# Antibody replacements against a bacterial DUF7716 domain-containing protein

Target sequence: MNSANFKHKIYLIEDFIQLVKQKIERSEKYDPTFFYAIYTKEDSLFLGQKILISNTVSVSDDDSEIYPEDVIAHRFSYSCSDENIQDVIDLAIQQKPNATDGELVHALNHYLEKDNFLDLN

Starting antibody Fv: VH: QVQLQQSGAELVKPGASVKLSCTPSGFAFSGRPIQWVKQRPEQGLEWIGRIVLRYGEIKYDPKFQGKATITADTSSNTAYLQLSSLTSEDTAVYYCASNKNPGYGGSFFYYWGQGTTVTVSS VL: DIEMTQSPSSLGVSVGEKVTMSCKSSQNLLDEYKGKNRLAWYQQKPGQSPKLLIYWASKRYSGVPDRFTGTGSGTDFTLTISSVKAEDLAVYYCQQGYKVRATFGAGTKLELK

Predicted starting complex, target first:
Amino acid sequence: MNSANFKHKIYLIEDFIQLVKQKIERSEKYDPTFFYAIYTKEDSLFLGQKILISNTVSVSDDDSEIYPEDVIAHRFSYSCSDENIQDVIDLAIQQKPNATDGELVHALNHYLEKDNFLDLN
Amino acid sequence: QVQLQQSGAELVKPGASVKLSCTPSGFAFSGRPIQWVKQRPEQGLEWIGRIVLRYGEIKYDPKFQGKATITADTSSNTAYLQLSSLTSEDTAVYYCASNKNPGYGGSFFYYWGQGTTVTVSS
Amino acid sequence: DIEMTQSPSSLGVSVGEKVTMSCKSSQNLLDEYKGKNRLAWYQQKPGQSPKLLIYWASKRYSGVPDRFTGTGSGTDFTLTISSVKAEDLAVYYCQQGYKVRATFGAGTKLELK
Repeated sequence: MNSANFKHKIYLIEDFIQLVKQKIERSEKYDPTFFYAIYTKEDSLFLGQKILISNTVSVSDDDSEIYPEDVIAHRFSYSCSDENIQDVIDLAIQQKPNATDGELVHALNHYLEKDNFLDLN
Repeated sequence: QVQLQQSGAELVKPGASVKLSCTPSGFAFSGRPIQWVKQRPEQGLEWIGRIVLRYGEIKYDPKFQGKATITADTSSNTAYLQLSSLTSEDTAVYYCASNKNPGYGGSFFYYWGQGTTVTVSS
Repeated sequence: DIEMTQSPSSLGVSVGEKVTMSCKSSQNLLDEYKGKNRLAWYQQKPGQSPKLLIYWASKRYSGVPDRFTGTGSGTDFTLTISSVKAEDLAVYYCQQGYKVRATFGAGTKLELK
């Protein structure tokens, strides 16, 4: 499966969360082609929100940040890393296998604001 | 919560090397930058460099190239700062610090270790 | 390098007094994609590590009292303490986060008269 199939696309956040639950957007082996970041137009996450999944921010030779071309073209801003959403969703589903998409988005916002994991139980 | 635990104070002789450690806890993984900052007695803050292990990025201020070596060990979840060819100018407190979120993004230093005092004395 | 210039180097103040301190950068710190300035302020009390006070030029970090206010944009930034308390005795540093290679101002030392 080509890892590029899930990147450079705009999703509803709940649809992307389904990919994260299924773990099909990540590699079992170390493979940088699977690295991604989440980009948004809003300061917080919410159900029904459009998010852009694209490459990570890179650094030029003069230490300037370089945003992916699609992020710039669509005027998105950095929200969180693949590790953020993967860790939060994995832990949330372990705690509460039937967690709703609303609960999962809430857990992610909590993590990004508080730097700890929300207890769903 | 994020905590950065640094190794203990060092008293070393000129010409020697020292290796300082910084062990973060509460991180979501090695994607967060680990930053190193020098502060000489009663002086300001000088950025030494950072490591973002997941992305293979190690950056130094040119002033510290050749003096400082930044490494990390994922198995022990520890970042290191090695200082070589020590002189009295290297006497300082060395802080590790980290950003709030993983990734490359431009950085504010949200979390700071307690600092490690290095004293270079003959 | 982005140079960060702070003034004054020190201030003597009385408890309850309003104080301001300045930070100027050699280049514009506005992140056009976020619409925010990549400027932070840190407090360092004697014998302690630095502590983040203000980020994105004006946003208070968690737990920072509302007497601390960051303002400014572009190249000119100000930290204001509306009513100084004894525990505010510290050195205050500004820092640009525009480039990966961070730079700090030389600091403004706040002393009680």

The site spans helices, strands and loops. It is rich in acidic residues, including target Asp62, Asp63, Glu65, Asp82, Glu83 and Asp115, alongside Phe35, Val59, Tyr67 and Tyr78. Numbering runs sequentially along each chain. All structures and binding outcomes here are computed by a model, not measured.

Each variant is made from, and compared with, the best design so far, called the incumbent.

## 1. Heavy-chain R54F + N101L + G106H

Heavy-chain Arg54 forms salt bridges with target Asp82 and Glu83 and contacts Tyr30 and Phe35. Heavy-chain Asn101 grazes target Asn84 and Leu112, and heavy-chain Gly106 grazes target Glu65. How does this trio fare?

Prediction: The variant is far less likely to bind, by the model, and is dropped. No reliable complex emerges. Losing arginine's charge is a plausible cause, but the three effects cannot be separated.

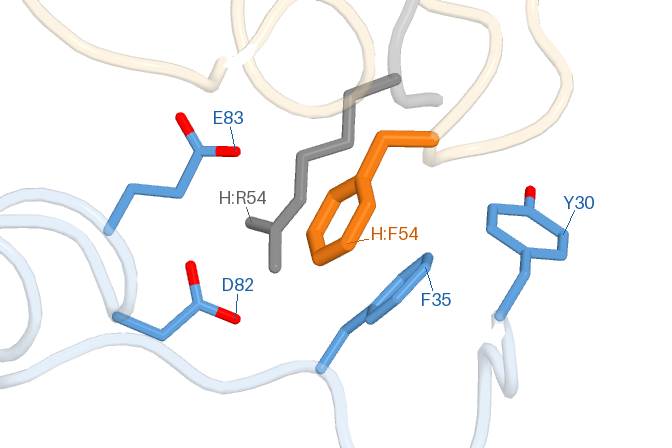
Heavy-chain R54F near target Tyr30, Phe35, Asp82 and Glu83, with the old side chain gray, the new one orange and target residues blue. Throughout, dashed lines are the polar contacts of just the one model drawn; some don't hold up in repeat predictions, and the text doesn't count them.

## 2. Heavy-chain G105P

Gly105, in CDR-H3, lies at the edge of contact with target Glu65. What does proline do here?

Prediction: It is predicted to improve binding, and the variant becomes the incumbent. Proline also only brushes Glu65. Heavy-chain Lys59 gains packing on target Val59, while heavy-chain Lys100 loses a hydrogen bond. Proline may stiffen the loop in a useful shape.

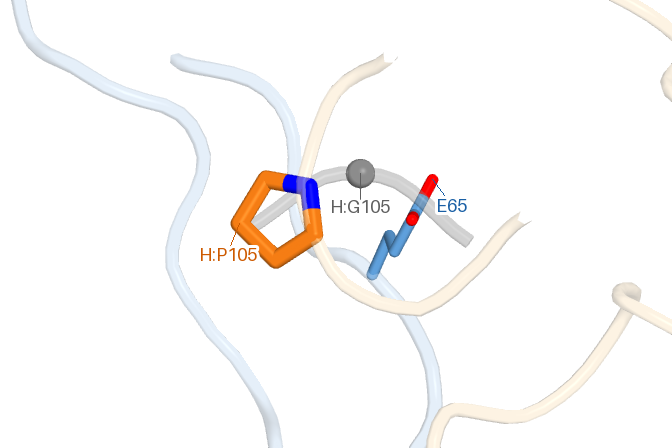
Heavy-chain G105P beside target Glu65.

## 3. Heavy-chain N101Y

In the incumbent, Asn101 hydrogen-bonds to target Asn84 and rests against target Tyr111. How does an aromatic ring compare?

Prediction: The model expects a weaker binder, so asparagine stays. Tyrosine packs on target Tyr78 but gives up both earlier contacts. A compact amide probably suits this polar spot better.

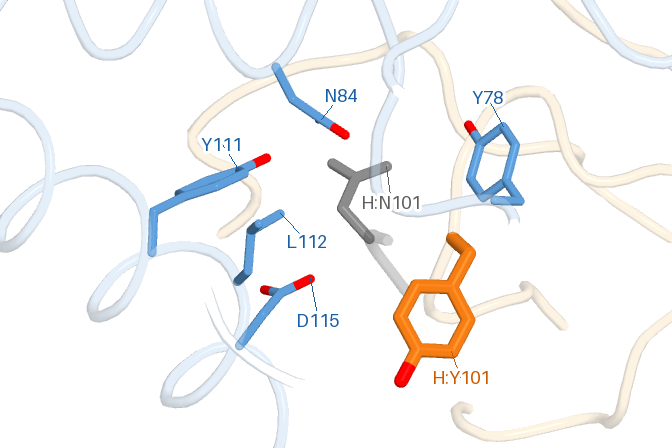
Heavy-chain N101Y among target Tyr78, Asn84, Tyr111, Leu112 and Asp115.

## 4. Heavy-chain L53P + K59R + P102G

Heavy-chain Leu53 has no lasting target contact. Heavy-chain Lys59 touches target Val59 and pairs with Asp63, while heavy-chain Pro102 lies against target Ser79 and Cys80. What follows from replacing all three?

Prediction: This variant is predicted to bind better and takes over as incumbent. Arg59 keeps lysine's contacts and adds hydrogen bonds to the backbone of target Val59 and Ser60. Gly102's backbone bonds to target Asn84, heavy-chain Asn101 reaches target Asp115, and Pro53 makes no steady contact. The added hydrogen bonds may help, though no single replacement can be credited.

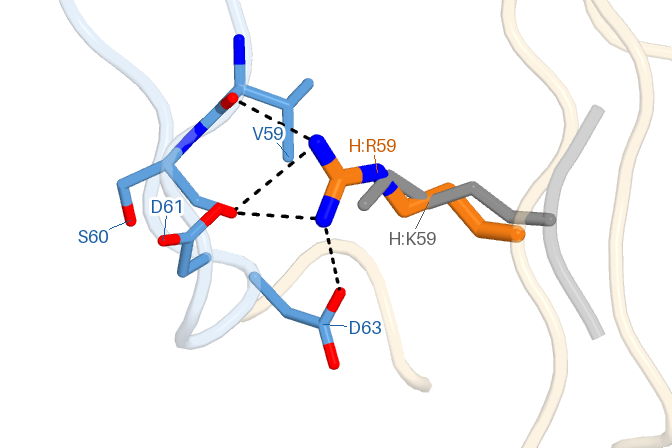
Heavy-chain K59R with target Val59, Ser60, Asp61 and Asp63.

## 5. Heavy-chain K100L

Lys100 now only skims target Leu112 and Asp115. Does its charge matter?

Prediction: Leucine is predicted to be tolerated, without a gain, so the incumbent stands. It packs on Asp115, and heavy-chain Arg32 gains a hydrogen bond to target Tyr111. With no salt bridge to lose, this charge appears dispensable.

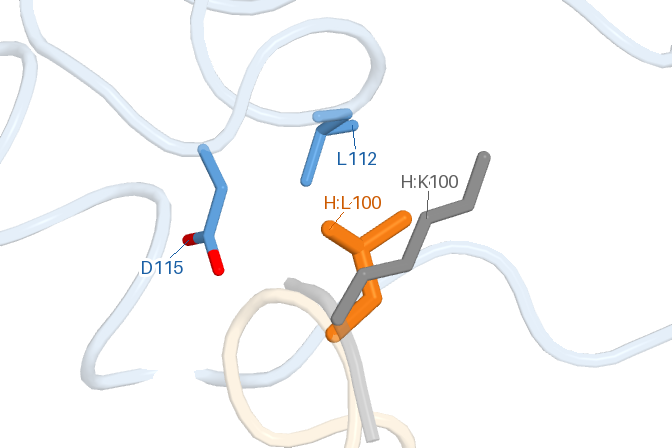
Heavy-chain K100L near target Leu112 and Asp115.

## 6. Light-chain Y33L

Tyr33, in CDR-L1, leans on target Ile72. What happens with a smaller, aliphatic side chain?

Prediction: The replacement is predicted to be advantageous and is carried forward. Leucine nestles against target Tyr67, Arg75 and Ser77. Light-chain Arg38 gains a hydrogen bond to Tyr67, while heavy-chain Tyr104 loses one to target Val57. Leucine's branched shape seems to fit this patch more closely.

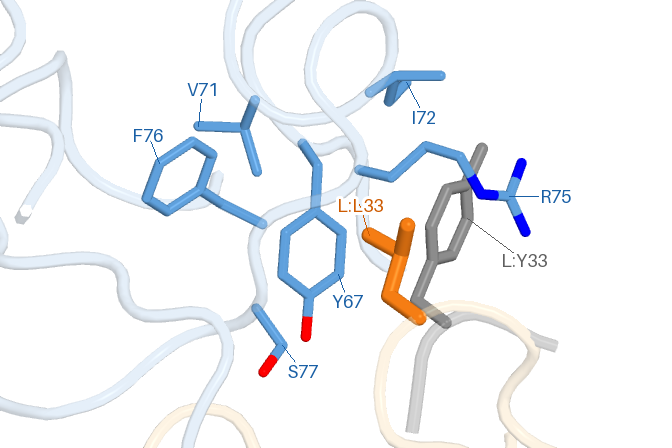
Light-chain Y33L among target Tyr67, Ile72, Arg75 and Ser77.

## 7. Heavy-chain G102N with light-chain K36R + R38I

Heavy-chain Gly102 sits loosely by target Tyr78, Ser79, Asn84 and Leu112. Light-chain Lys36 pairs with target Asp43, and light-chain Arg38 pairs with target Glu65 and hydrogen-bonds to Tyr67. What is the combined effect?

Prediction: Together they are predicted to impair binding, and none is kept. Asn102 packs on Tyr78 and Arg36 preserves its salt bridge, but Ile38 loses both of arginine's contacts. Heavy-chain Asn101 also loses two hydrogen bonds. Either loss could contribute.

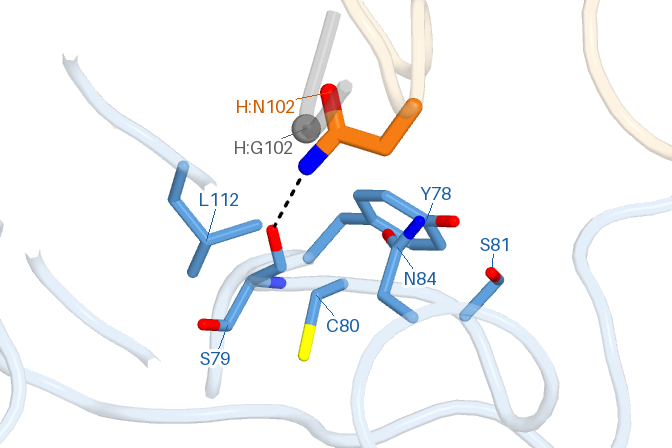
Heavy-chain G102N near target Tyr78, Ser79, Asn84 and Leu112.

## 8. Heavy-chain R59Y

Arg59, in CDR-H2, touches target Val59, bonds to the Ser60 backbone and pairs with Asp63. How does tyrosine perform?

Prediction: Binding is predicted to be worse, and arginine remains. Tyrosine retains only the Val59 packing. This lone replacement suggests that arginine's charge and hydrogen bonding matter beyond its bulk.

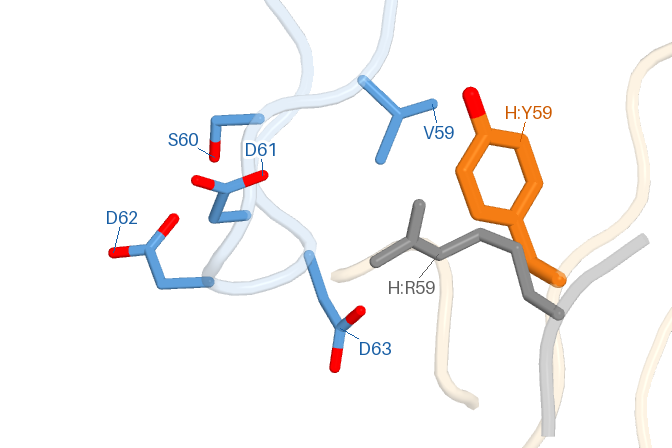
Heavy-chain R59Y with target Val59, Ser60 and Asp63.

## 9. Heavy-chain S30R with light-chain R38I + R101H

Heavy-chain Ser30 hydrogen-bonds to target Glu83. Light-chain Arg38 holds target Glu65 and Tyr67, and light-chain Arg101 rests on target Asp63. Where does this redistribution of charge lead?

Prediction: By the model, the variant is less likely to bind, leaving the incumbent in place. Arg30 forms salt bridges with target Glu83 and Asp87, and His101 still touches Asp63, but Ile38 again loses contact. That loss may outweigh the new pairs, although it is not tested alone.

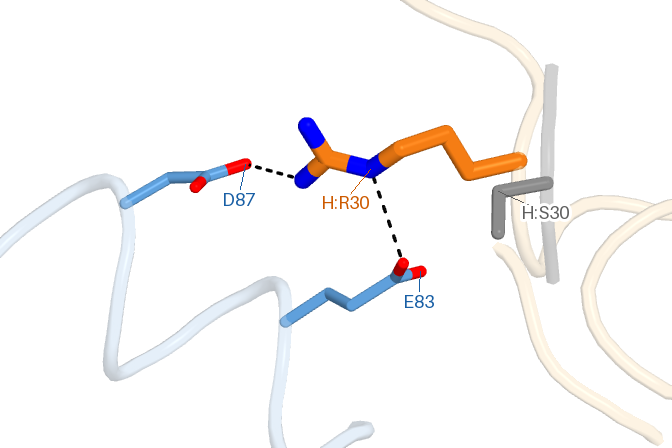
Heavy-chain S30R beside target Glu83 and Asp87.

## 10. Heavy-chain R59H with light-chain D31V + R38K

Heavy-chain Arg59 engages target Val59, Ser60 and Asp63. Light-chain Asp31 brushes target Tyr67, while light-chain Arg38 bonds to Tyr67 and Glu65. How does this set compare?

Prediction: It is predicted to be damaging and is set aside. His59 keeps only the Val59 packing, and Val31 has no steady partner. Lys38 preserves the Glu65 salt bridge but not the Tyr67 bond. Losing polar contacts at heavy-chain position 59 would fit the tyrosine result, though the light-chain replacements may share responsibility.

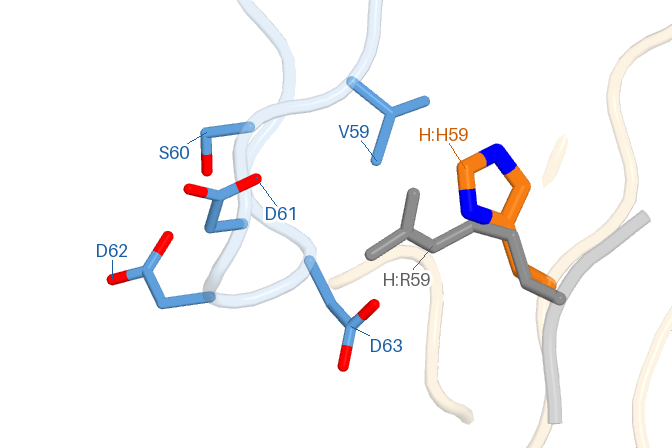
Heavy-chain R59H with target Val59, Ser60 and Asp63.

## 11. Heavy-chain Y104I

Tyr104 makes only glancing contact with target Val57 and Tyr78. What does isoleucine change?

Prediction: Expected binding is about the same, so tyrosine stays. Isoleucine packs on Val57. Heavy-chain Lys100 gains contacts with target Glu113 as heavy-chain Asn101 loses its bond to target Asn84, changes that may cancel.

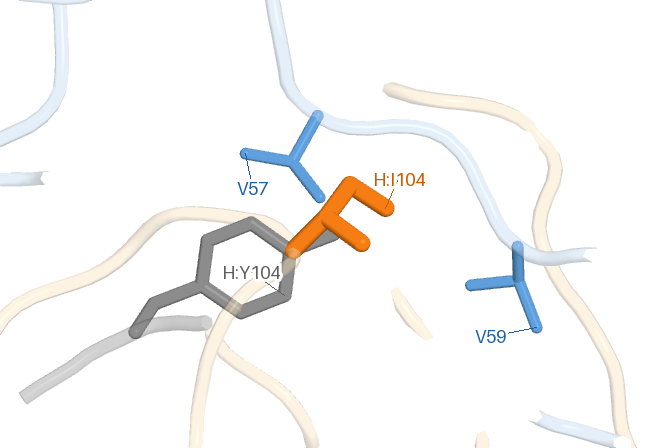
Heavy-chain Y104I near target Val57 and Val59, with the old binder overlaid on the new pose.

## 12. Heavy-chain Y104R

The same Tyr104 lies loosely by target Val57 and Tyr78. What about a positive charge?

Prediction: Arginine is predicted to be tolerated, but does not displace the incumbent. It skims target Thr56, Val57 and Tyr78 without finding an acidic partner. With three unlike side chains faring similarly, this position seems permissive.

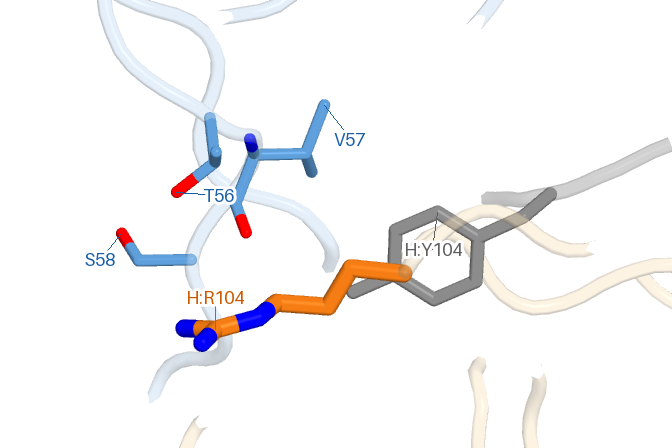
Heavy-chain Y104R near target Thr56, Val57 and Ser58, with the old binder overlaid on the new pose.

## 13. Heavy-chain Y55F

Tyr55 packs against target Phe35 and Thr56. Does its hydroxyl matter?

Prediction: The model expects little change in binding, and the incumbent is retained. Phenylalanine makes the same contacts, so the ring probably does the work.

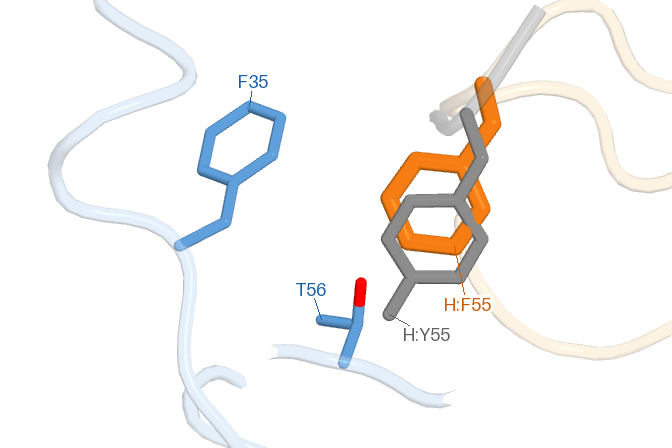
Heavy-chain Y55F against target Phe35 and Thr56.

## 14. Light-chain E32Q

Glu32 is just within reach of target Arg75. What does neutralizing it do?

Prediction: The replacement is predicted to be neutral and is not adopted. Glutamine is equally peripheral, suggesting that this charge contributes little. Light-chain Asp31 now sits near the like-charged target Glu65.

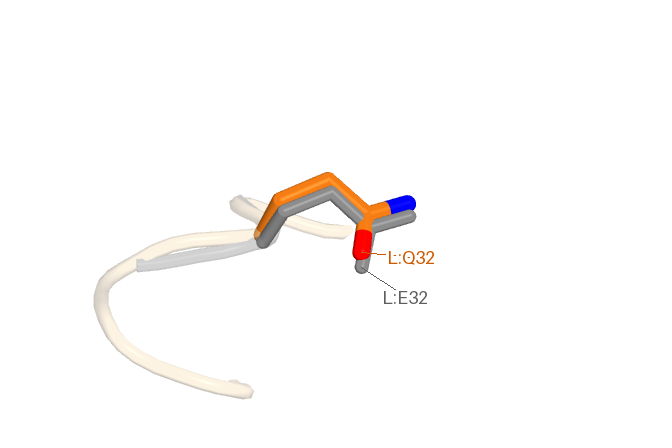
Light-chain E32Q, with no target residue close enough to draw.

## What the target asks of a binder

The best design is variant 6, combining heavy-chain L53P + K59R + P102G + G105P with light-chain Y33L. It is predicted to bind far better than the start, with a confidently modelled interface.

Final sequence: VH: QVQLQQSGAELVKPGASVKLSCTPSGFAFSGRPIQWVKQRPEQGLEWIGRIVPRYGEIRYDPKFQGKATITADTSSNTAYLQLSSLTSEDTAVYYCASNKNGGYPGSFFYYWGQGTTVTVSS VL: DIEMTQSPSSLGVSVGEKVTMSCKSSQNLLDELKGKNRLAWYQQKPGQSPKLLIYWASKRYSGVPDRFTGTGSGTDFTLTISSVKAEDLAVYYCQQGYKVRATFGAGTKLELK

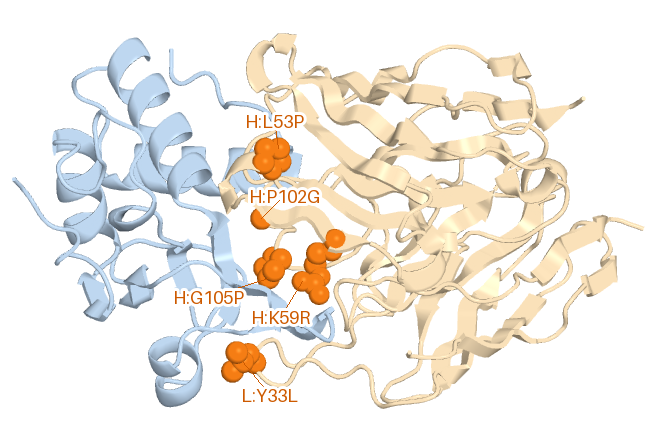
The final complex, with the target pale blue, the binder pale orange and changed side chains as orange spheres.

The predictions favor positive side chains that reach specific acids. Heavy-chain Arg54 meets target Asp82 and Glu83, heavy-chain Arg59 meets Asp63, and light-chain Arg38 meets Glu65. Heavy-chain Arg32 and light-chain Lys36 and Lys99 add salt bridges to target Asp115, Asp43 and Asp62, respectively.

Between these anchors, the model favors a small amide at heavy-chain 101, proline at heavy-chain 105 and leucine at light-chain 33. Either tested ring serves at heavy-chain 55, while heavy-chain 100 and 104 and light-chain 32 appear tolerant.

The predictions discourage tyrosine at heavy-chain 59 or 101. They also caution against replacing heavy-chain Arg54 or light-chain Arg38, although that evidence comes only from combined replacements.